Antibody variants against an ArpU family transcriptional regulator

The target, an ArpU family transcriptional regulator: MELLPIDKDKTKLSAEQLLMQYREKAYFAKMPVNPKITSHWGDGSSPSTAERDPYAVERLVRQEKSSKFVSYIDRAIAALPKQSHQQLLRVRYCQGLETEHPDMTAMDALDISSSTYTERKGKALLAIAHYLNCVVYVTGNNLA

The starting antibody Fv, numbered sequentially along each chain: VH: QITLKESGPTLVKPTQTLTLTCTFSGFSLTEPGIGVSWIRQPPGKALEWLASIFYNDQKYYNPSLKSRLTVTKDTSKNQVVLTMTNMDPVDTATYYCARVDFGIMDYWGQGTLVTVSS VL: DIQMTQSPSSLSTSVGDRVTITCRASQDVKKYVAWYQQKPGKAPKLLIYDASSLQSGVASRFSGSGSGTDFTFTISSLQPEDVATYFCQQTFVLPTTFGQGTKLEIK

Computed backbone of the complex, before any changes:
């Protein structure tokens, strides 16, 4: 299957583009939906709440899609064999609020040198790309 | 709304190549996180994942069958094609395609039985 | 590869009864297990994903629980239309793998 060499730079970029969406999607996944749309009352009766709030269905769809995305990223991180890679990706892309200098923030939180951070981040991005289905191969006849 | 349907030959001789087409509607294989998987079930046995192809044209194959499988897509036709070479009677199974939404197979086709006999 | 072992292989019970089906993974799959219903000649239908999340449009009498290696699927009150074969799947790593199925019948 992997007869072509991996384009490491494009693969890292592809994985990072997905990971950068995590915090926003996690926010939407946690955003409250109108309780009257859920099965809160437990009787399985009508979607009358949706009739009173025309945007309620759109918010439910966004919450569900965002939850599935967050689960997908969490699953991929949890599948990585090296704990140091898992930790770096969680700190850099998932935990807390996004800061103005997120690499510096992550480097400080991990308490590692700039050179160690850069090497570990690169290896972690390459590793997770397999689980995120975003490996890019050297062009000529890309697997596209 | 979302549907998938498998098509192709139902009887194949040993050593021949099987080609199956999954035609789907209600979604586009260009949407982020979306893929199509092929799964088979031999009579009386568990489902076995074969291959997946995703919106970004990434492809994955079951390692036990990797040398025999090719999956491709045609997004303009809403089709995914599975090719399996060197068919053997042990490959007799019902073959399904299913939509993958961020790793979850949420909609399946009805399946097509492929019998391999000499 | 991660093996998924389902129990029981078949089950015969009465309408209104509580049904429990179990699935064991050969190694830790966290919460990443899905459950499916398949009626003869019909498409498999996703019921539960991520161990306990109910798929949209699925009746609330279906539920799932578990983490790690042990997972449970429950029908709280069996209905006549629930006669089917039920499968678990680990969705944690590739190759994704399935349990052998549990055939559910009504007495």
């Amino acid at each position: 299957m992997e007869l072509l060499p991996i384009d490491k730079d494009k693969t890292k970029l592809s994985a990072e583009q997905l990971l950068m969406q995590y915090r926003e999607k996690a926010y939407f996944a946690k955003m409250p939906v109108n309780p009257k749309i859920t099965s809160h009352w437990g009787d399985g009766s009508s979607p009358s709440t949706a009739e009173r709030d025309p945007y309620a269905v759109e918010r439910l769809v966004r919450q569900e899609k965002s939850s599935k995305f967050v689960s997908y990223i969490d699953r991929a991180i949890a599948a990585l064999p090296k704990q140091s890679h898992q930790q770096l990706l969680r700190v850099r892309y998932c935990q807390g609020l996004e800061t103005e200098h997120p690499d510096m923030t992550a480097m400080d939180a991990l308490d590692i040198s700039s050179s160690t951070y850069t090497e570990r981040k690169g290896k972690a991005l390459l590793a997770i790309a397999h689980y995120l289905n975003c490996v890019v191969y050297v062009t000529g006849n890309n697997l596209a | 709304q979302i549907t998938l349907k498998e098509s192709g030959p139902t009887l194949v001789k040993p050593t021949q190549t099987l080609t199956l087409t999954c035609t789907f509607s209600g979604f586009s294989l260009t949407e982020p996180g979306i893929g199509v998987s092929w799964i088979r079930q031999p009579p009386g046995k568990a489902l076995e994942w074969l291959a997946s192809i995703f919106y970004n044209d990434q492809k994955y194959y079951n390692p036990s069958l990797k040398s025999r499988l090719t999956v491709t897509k045609d997004t303009s036709k809403n089709q995914v094609v599975l090719t399996m070479t060197n068919m053997d009677p042990v490959d007799t199974a019902t073959y399904y395609c299913a939509r993958v939404d961020f790793g979850i197979m949420d909609y399946w086709g009805q399946g097509t039985l492929v019998t391999v006999s000499s | 590869d991660i093996q998924m072992t389902q129990s029981p292989s078949s089950l015969s019970t009465s309408v209104g009864d509580r049904v429990t089906i179990t699935c064991r993974a050969s190694q830790d799959v966290k919460k990443y297990v899905a459950w499916y219903q398949q009626k003869p000649g019909k498409a498999p239908k996703l019921l539960i994903y991520d161990a306990s999340s109910l798929q949209s449009g699925v009746a609330s009498r279906f539920s799932g629980s578990g983490s790690g290696t042990d997972f449970t699927f429950t029908i709280s009150s069996l209905q006549p239309e629930d006669v089917a074969t039920y499968f678990c799947q680990q969705t944690f790593v590739l190759p994704t793998t399935f349990g052998q199925g549990t055939k559910l019948e009504i007495k």

All structures and changes in binding described here are predictions, not measurements.

1. The first trial puts isoleucine in place of heavy Phe54, glutamate in place of heavy Asp101, phenylalanine in place of light Tyr32 and tyrosine in place of light Phe92. The binder is predicted to hold the target about as tightly as the start, which remains the working design. The longer Glu101 keeps the salt bridge to target Lys68 and also reaches target Lys65. Light Phe32 loses a hydrogen bond to the backbone of target Arg75, while light Tyr92 gains one to that of target Ala78. These and other gains and losses appear to cancel.

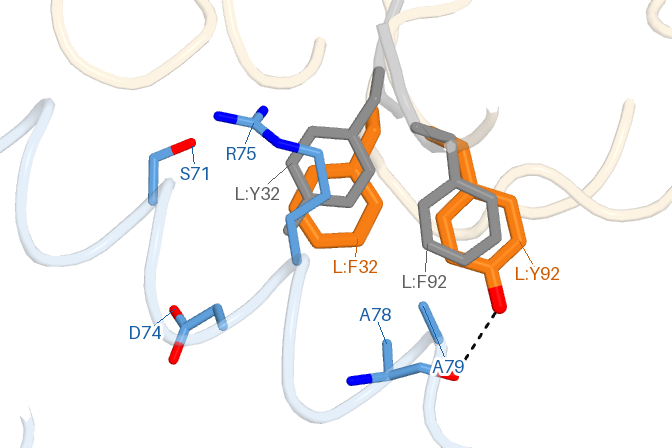
Phenylalanine in place of light Tyr32 and tyrosine in place of light Phe92 near target Arg75 and Ala78, with old side chains gray, new ones orange and target residues blue. Dashes in these pictures mark polar contacts in a single prediction; the text counts only contacts that most of the models share.

2. With serine in place of heavy Asp57 and leucine in place of heavy Tyr61, the computed effect on binding is neutral. Neither CDR-H2 position is in lasting contact with the target before or after, which probably explains the tolerance. Neither replacement is kept.

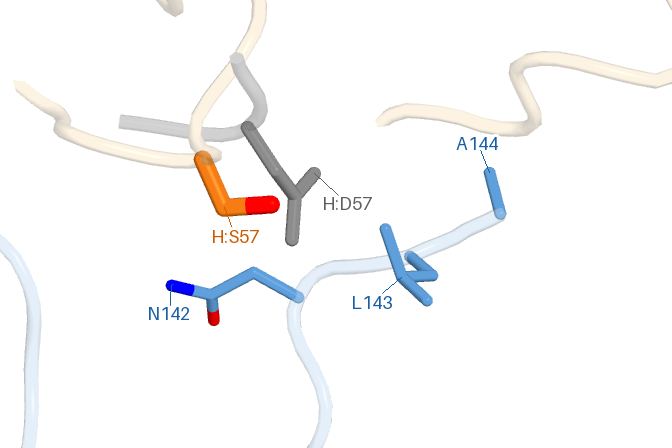
Serine in place of heavy Asp57, shown with target Asn142, Leu143 and Ala144.

3. With phenylalanine in place of heavy Gln58, leucine in place of both heavy Tyr60 and light Asp50, and tyrosine in place of light Gln55, predicted affinity moves sharply downward. In the working design, Tyr60 hydrogen-bonds to target His130 and Asn133, while Asp50 bonds to target Ser71 and pairs with target Arg75. Leucine side chains can do none of this, a plausible cause, although the variant cannot be placed reliably on the target.

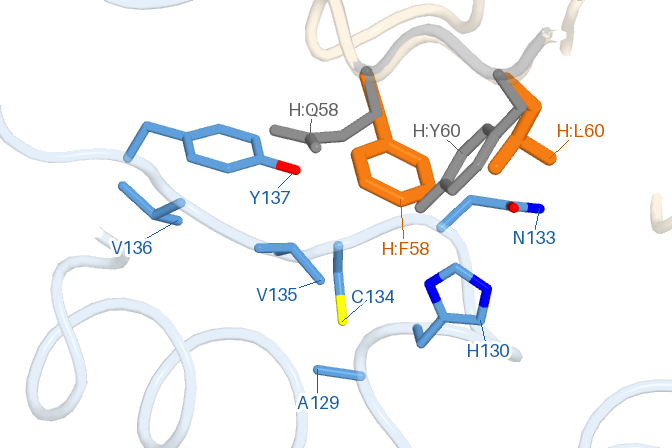
Phenylalanine in place of heavy Gln58 and leucine in place of heavy Tyr60, laid onto the earlier pose near target His130, Asn133 and Val135.

4. Given leucine in place of heavy Tyr60, serine in place of heavy Phe102 and tryptophan in place of light Phe92, the binder is expected to hold on far more loosely than the working design. Phe102, in CDR-H3, lies against target Lys68, Phe69 and Tyr72 along a helix. The small serine loses Phe69 and the hydrogen bond from its own backbone to target Arg75, while Leu60 gives up the tyrosine's hydrogen bonds. Either site could be responsible.

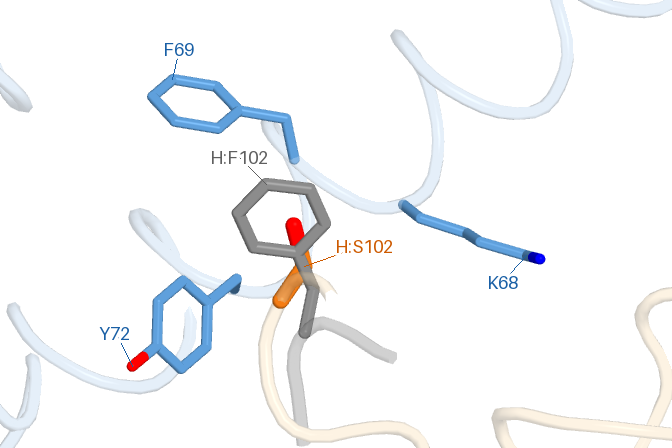
Serine in place of heavy Phe102 beside target Lys68, Phe69 and Tyr72.

5. This trial puts isoleucine in place of heavy Tyr61, tyrosine in place of heavy Asp101, glutamate in place of heavy Phe102 and aspartate in place of light Tyr49. The modelled effect is a large reduction in binding. No trustworthy pose emerges, but Asp101, Phe102 and the framework residue Tyr49 all meet target Lys68 in the working design. Removing the salt bridge and those rings together probably dismantles that patch.

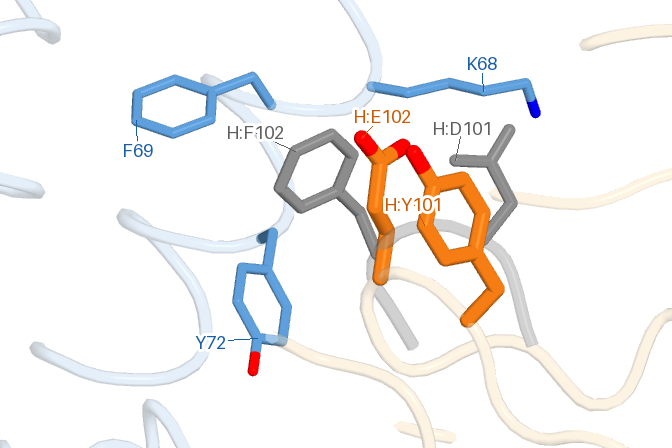
Tyrosine in place of heavy Asp101 and glutamate in place of heavy Phe102, with target Lys68, Phe69 and Tyr72.

6. With phenylalanine in place of heavy Tyr60, leucine in place of both heavy Phe102 and light Thr91, and isoleucine in place of light Asp50, computed affinity falls steeply. The new contacts are uncertain. Chemically, the variant lacks the hydroxyl near target Asn133, the ring against target Tyr72 and the charge facing target Arg75, suggesting that hydrophobic bulk alone is insufficient.

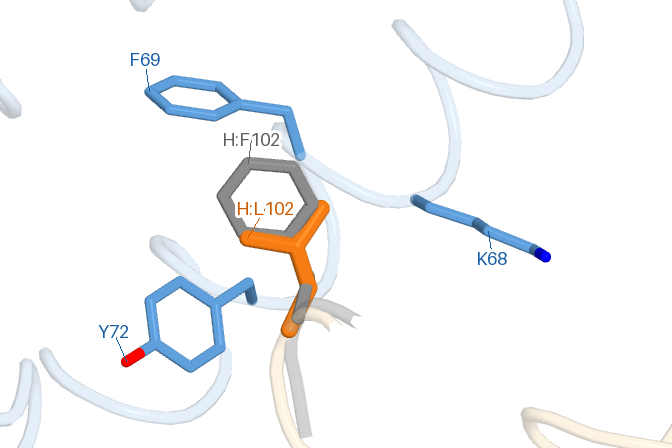
Leucine in place of heavy Phe102, with target Lys68, Phe69 and Tyr72.

7. With isoleucine in place of heavy Tyr60 and leucine in place of both light Tyr32 and light Phe92, the predicted hold is looser than the working design's. Ile60 only grazes target Asn133. Leu32, in CDR-L1, still meets target Arg75 but cannot bond to its backbone. Leu92, in CDR-L3, retains target Ala79 but loses Arg75 and Ala78. Each aliphatic side chain seems to do less than the ring it replaces.

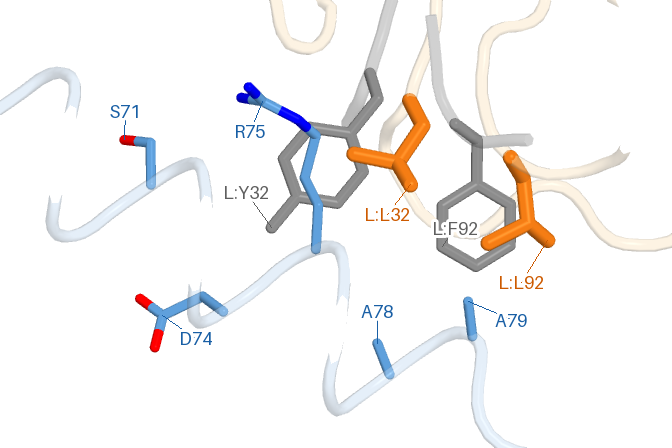
Leucine in place of light Tyr32 and light Phe92 near target Arg75, Ala78 and Ala79.

8. The expected effect of leucine in place of heavy Asp57 and valine in place of light Phe92 is a large reduction in binding. There is no dependable structure to inspect. Since heavy position 57 makes no lasting contact and accepts serine in trial 2, suspicion falls on the short valine, which is unlikely to cover target Arg75, Ala78 and Ala79 as phenylalanine does.

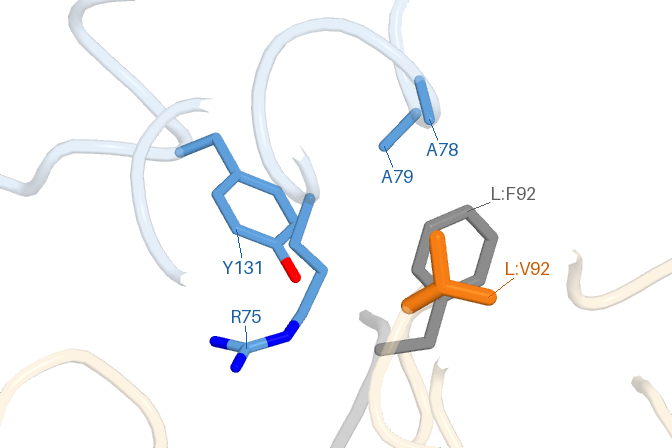
Valine in place of light Phe92, with target Arg75, Ala78 and Ala79.

9. With glycine in place of heavy Gln58, phenylalanine in place of light Tyr32 and arginine in place of light Val93, modelled affinity hardly moves. Gly58 gives up packing against target Asn133 and Val135, and Phe32 again loses the bond to target Arg75. Arg93 newly bonds to the backbone of target Ala79, perhaps compensating. The start is still the working design.

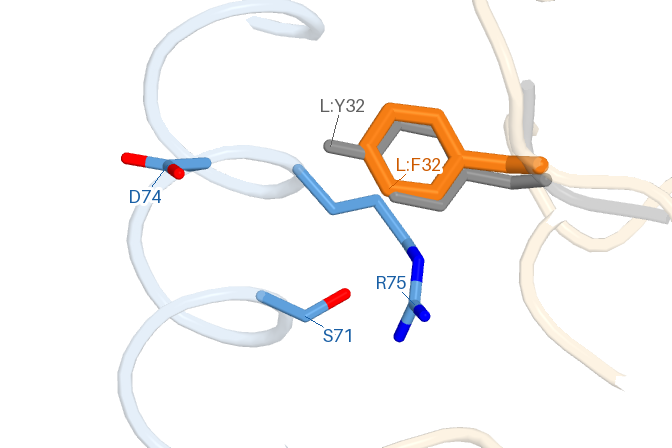
Phenylalanine in place of light Tyr32 near target Ser71, Asp74 and Arg75.

10. With phenylalanine in place of heavy Gly33 and methionine in place of heavy Ile34, the binder is predicted to hold on more tightly than the working design. Neither original CDR-H1 residue engages the target steadily. Phe33 now rests against target Leu18 and Tyr72, and light Lys30 meets target Ala78. The ring's added hydrophobic contact is the likeliest explanation, though Met34 could help indirectly. Both replacements enter the working design.

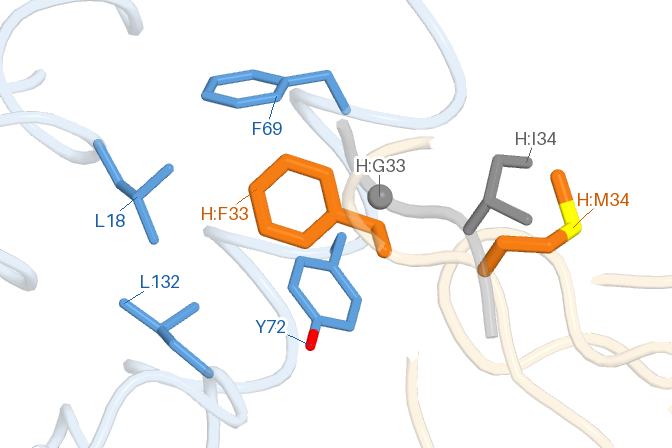
Phenylalanine in place of heavy Gly33 and methionine in place of heavy Ile34, with target Leu18, Phe69 and Tyr72.

11. This trial puts alanine in place of heavy Tyr55, valine in place of heavy Ile104, arginine in place of light Tyr32 and tryptophan in place of light Tyr49. Judged against the new working design, the computed effect is a large reduction in binding. The binder sits differently: Arg32 meets target Tyr131 instead of Arg75, and the other replaced residues make no stable contact. Repulsion between light Arg32 and target Arg75 may disfavor the earlier pose.

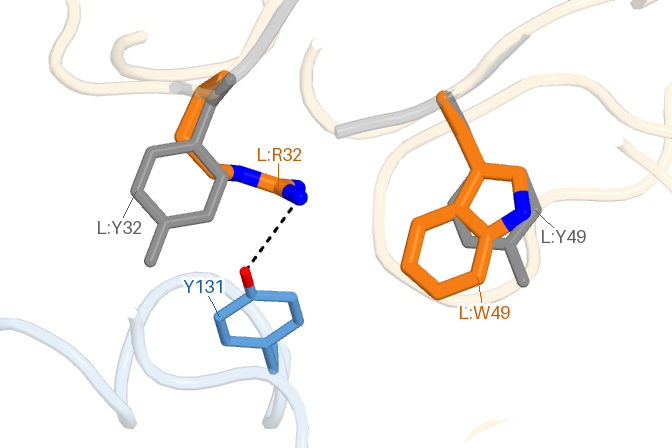
Arginine in place of light Tyr32 and tryptophan in place of light Tyr49, with target Tyr131 and the old binder laid onto the new pose.

12. With valine in place of heavy Gln58, tyrosine in place of heavy Phe102 and tryptophan in place of light Tyr32, predicted affinity moves upward. Trp32 trades the bond to target Arg75 for one to target Ser71 and spreads across target Asp74, Arg75 and Ala78. Tyr102 preserves the ring's packing but loses its backbone bond, and Val58 loses target Cys134. The broader tryptophan contact and a new salt bridge from heavy Asp101 to target Lys65 may outweigh the losses. All three replacements are carried forward.

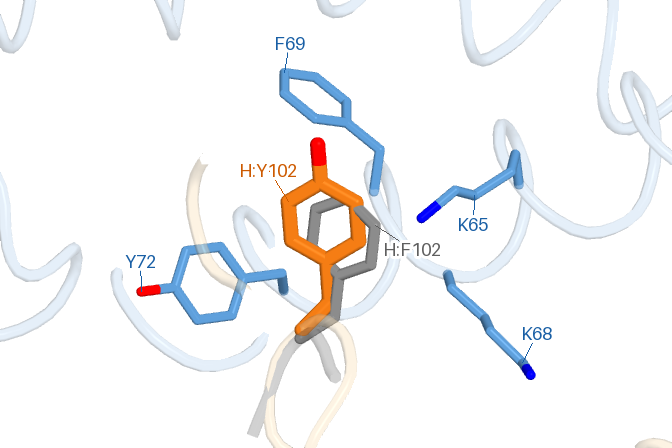
Tyrosine in place of heavy Phe102 beside target Lys65, Lys68, Phe69 and Tyr72.

13. Given asparagine in place of heavy Tyr60 and proline in place of heavy Gly103, the binder is expected to hold on far more loosely than the working design. Both original residues only brush the target at this stage, and the variant's pose is unresolved, so contacts do not explain the result. Proline restricts the backbone and might distort CDR-H3 beside heavy Tyr102.

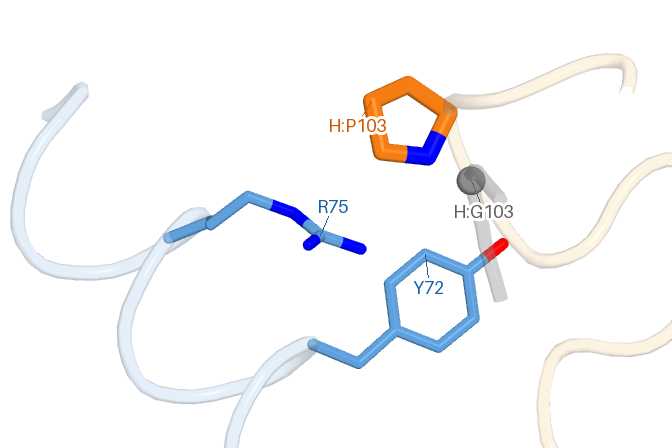
Proline in place of heavy Gly103, with target Tyr72 and Arg75.

14. This trial puts histidine in place of heavy Asn56, leucine in place of heavy Tyr102, and tyrosine in place of both heavy Asp106 and light Phe92. The modelled effect is a reduction in binding. In an altered pose, His56 lacks the asparagine's hydrogen bonds to target Asn133, Tyr106 lacks the salt bridge to target Lys68, and Leu102 leaves target Lys68 and Phe69. Tyr92 makes only glancing contact. Several anchors go together, so none can be singled out.

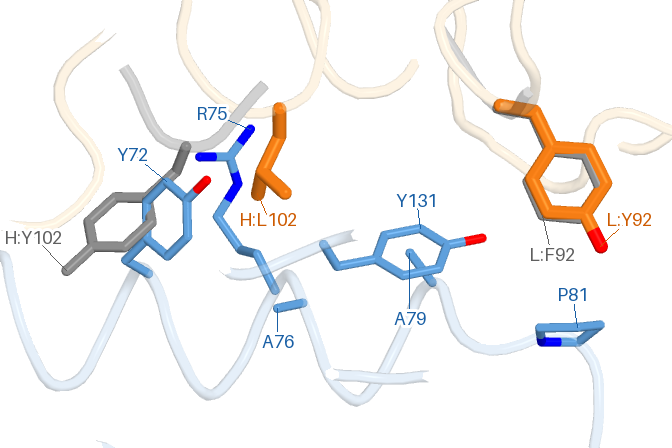
Leucine in place of heavy Tyr102 and tyrosine in place of light Phe92 near target Tyr72, Arg75 and Tyr131, with the old binder laid onto the new pose.

15. With glutamine in place of both heavy Pro32 and heavy Val58, histidine in place of heavy Tyr60 and tyrosine in place of light Trp32, computed affinity rises. The pose shifts. Where valine simply rests on target Asn133, Gln58 hydrogen-bonds to it and to the backbones of target His130, Cys134 and Val135. His60 also bonds to target Asn133, and heavy Gln32 skims target Leu18. Light Tyr32 covers less than tryptophan but regains its bond to target Arg75. The richer polar network plausibly drives the gain, and all four replacements are kept.

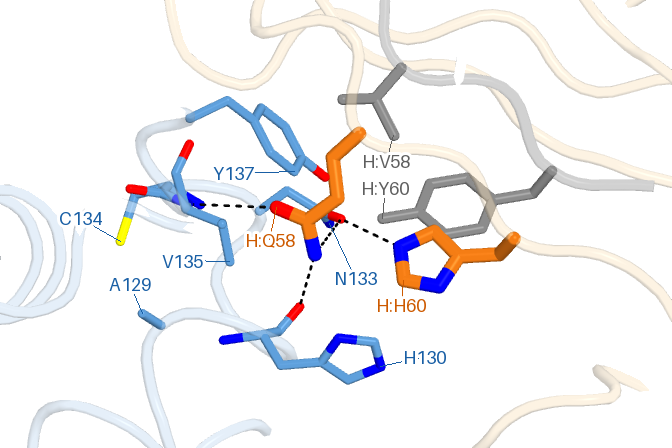
Glutamine in place of heavy Val58 and histidine in place of heavy Tyr60 near target His130, Asn133, Cys134 and Val135.

The design from trial 15 is the best overall and is predicted to bind far better than the start. It differs from the start at heavy Gln32, Phe33, Met34, His60 and Tyr102, since heavy Gln58 and light Tyr32 are restored.

Its sequence: VH: QITLKESGPTLVKPTQTLTLTCTFSGFSLTEQFMGVSWIRQPPGKALEWLASIFYNDQKHYNPSLKSRLTVTKDTSKNQVVLTMTNMDPVDTATYYCARVDYGIMDYWGQGTLVTVSS VL: DIQMTQSPSSLSTSVGDRVTITCRASQDVKKYVAWYQQKPGKAPKLLIYDASSLQSGVASRFSGSGSGTDFTFTISSLQPEDVATYFCQQTFVLPTTFGQGTKLEIK

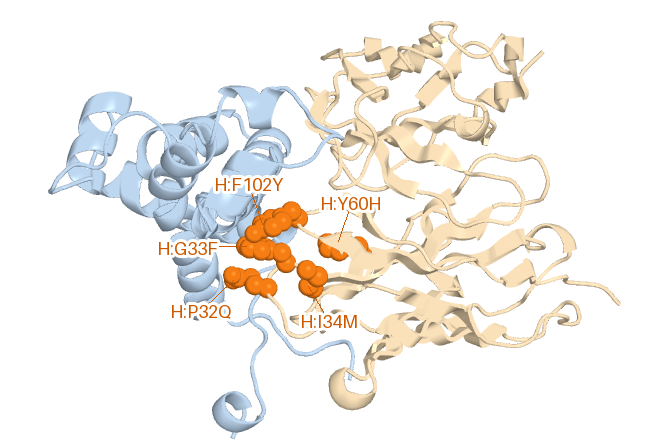
The final complex, with the target pale blue, the binder pale orange and side chains that differ from the start as orange spheres.

The predictions favor aromatic cover on the target's helical surface. Heavy position 102 suits phenylalanine or tyrosine against target Lys68, Phe69 and Tyr72, and heavy Phe33 extends that patch to target Leu18. Light positions 32 and 92 suit rings around target Arg75, with light Asp50 nearby as a polar partner for target Ser71 and light Tyr49 against target Lys68. At the target loop from Asn133 to Val135, the favored arrangement uses hydrogen-bonding side chains, namely heavy Asn56, Gln58 and His60, although position 58 accepts other residues in some combinations.

The predictions disfavor variants with nonaromatic residues at heavy 60 or 102 or at light 32 or 92, a hydrophobic residue at light 50, or proline at heavy 103. Because every trial combines replacements, these preferences are inferred from patterns across variants, and are firmest where several trials agree.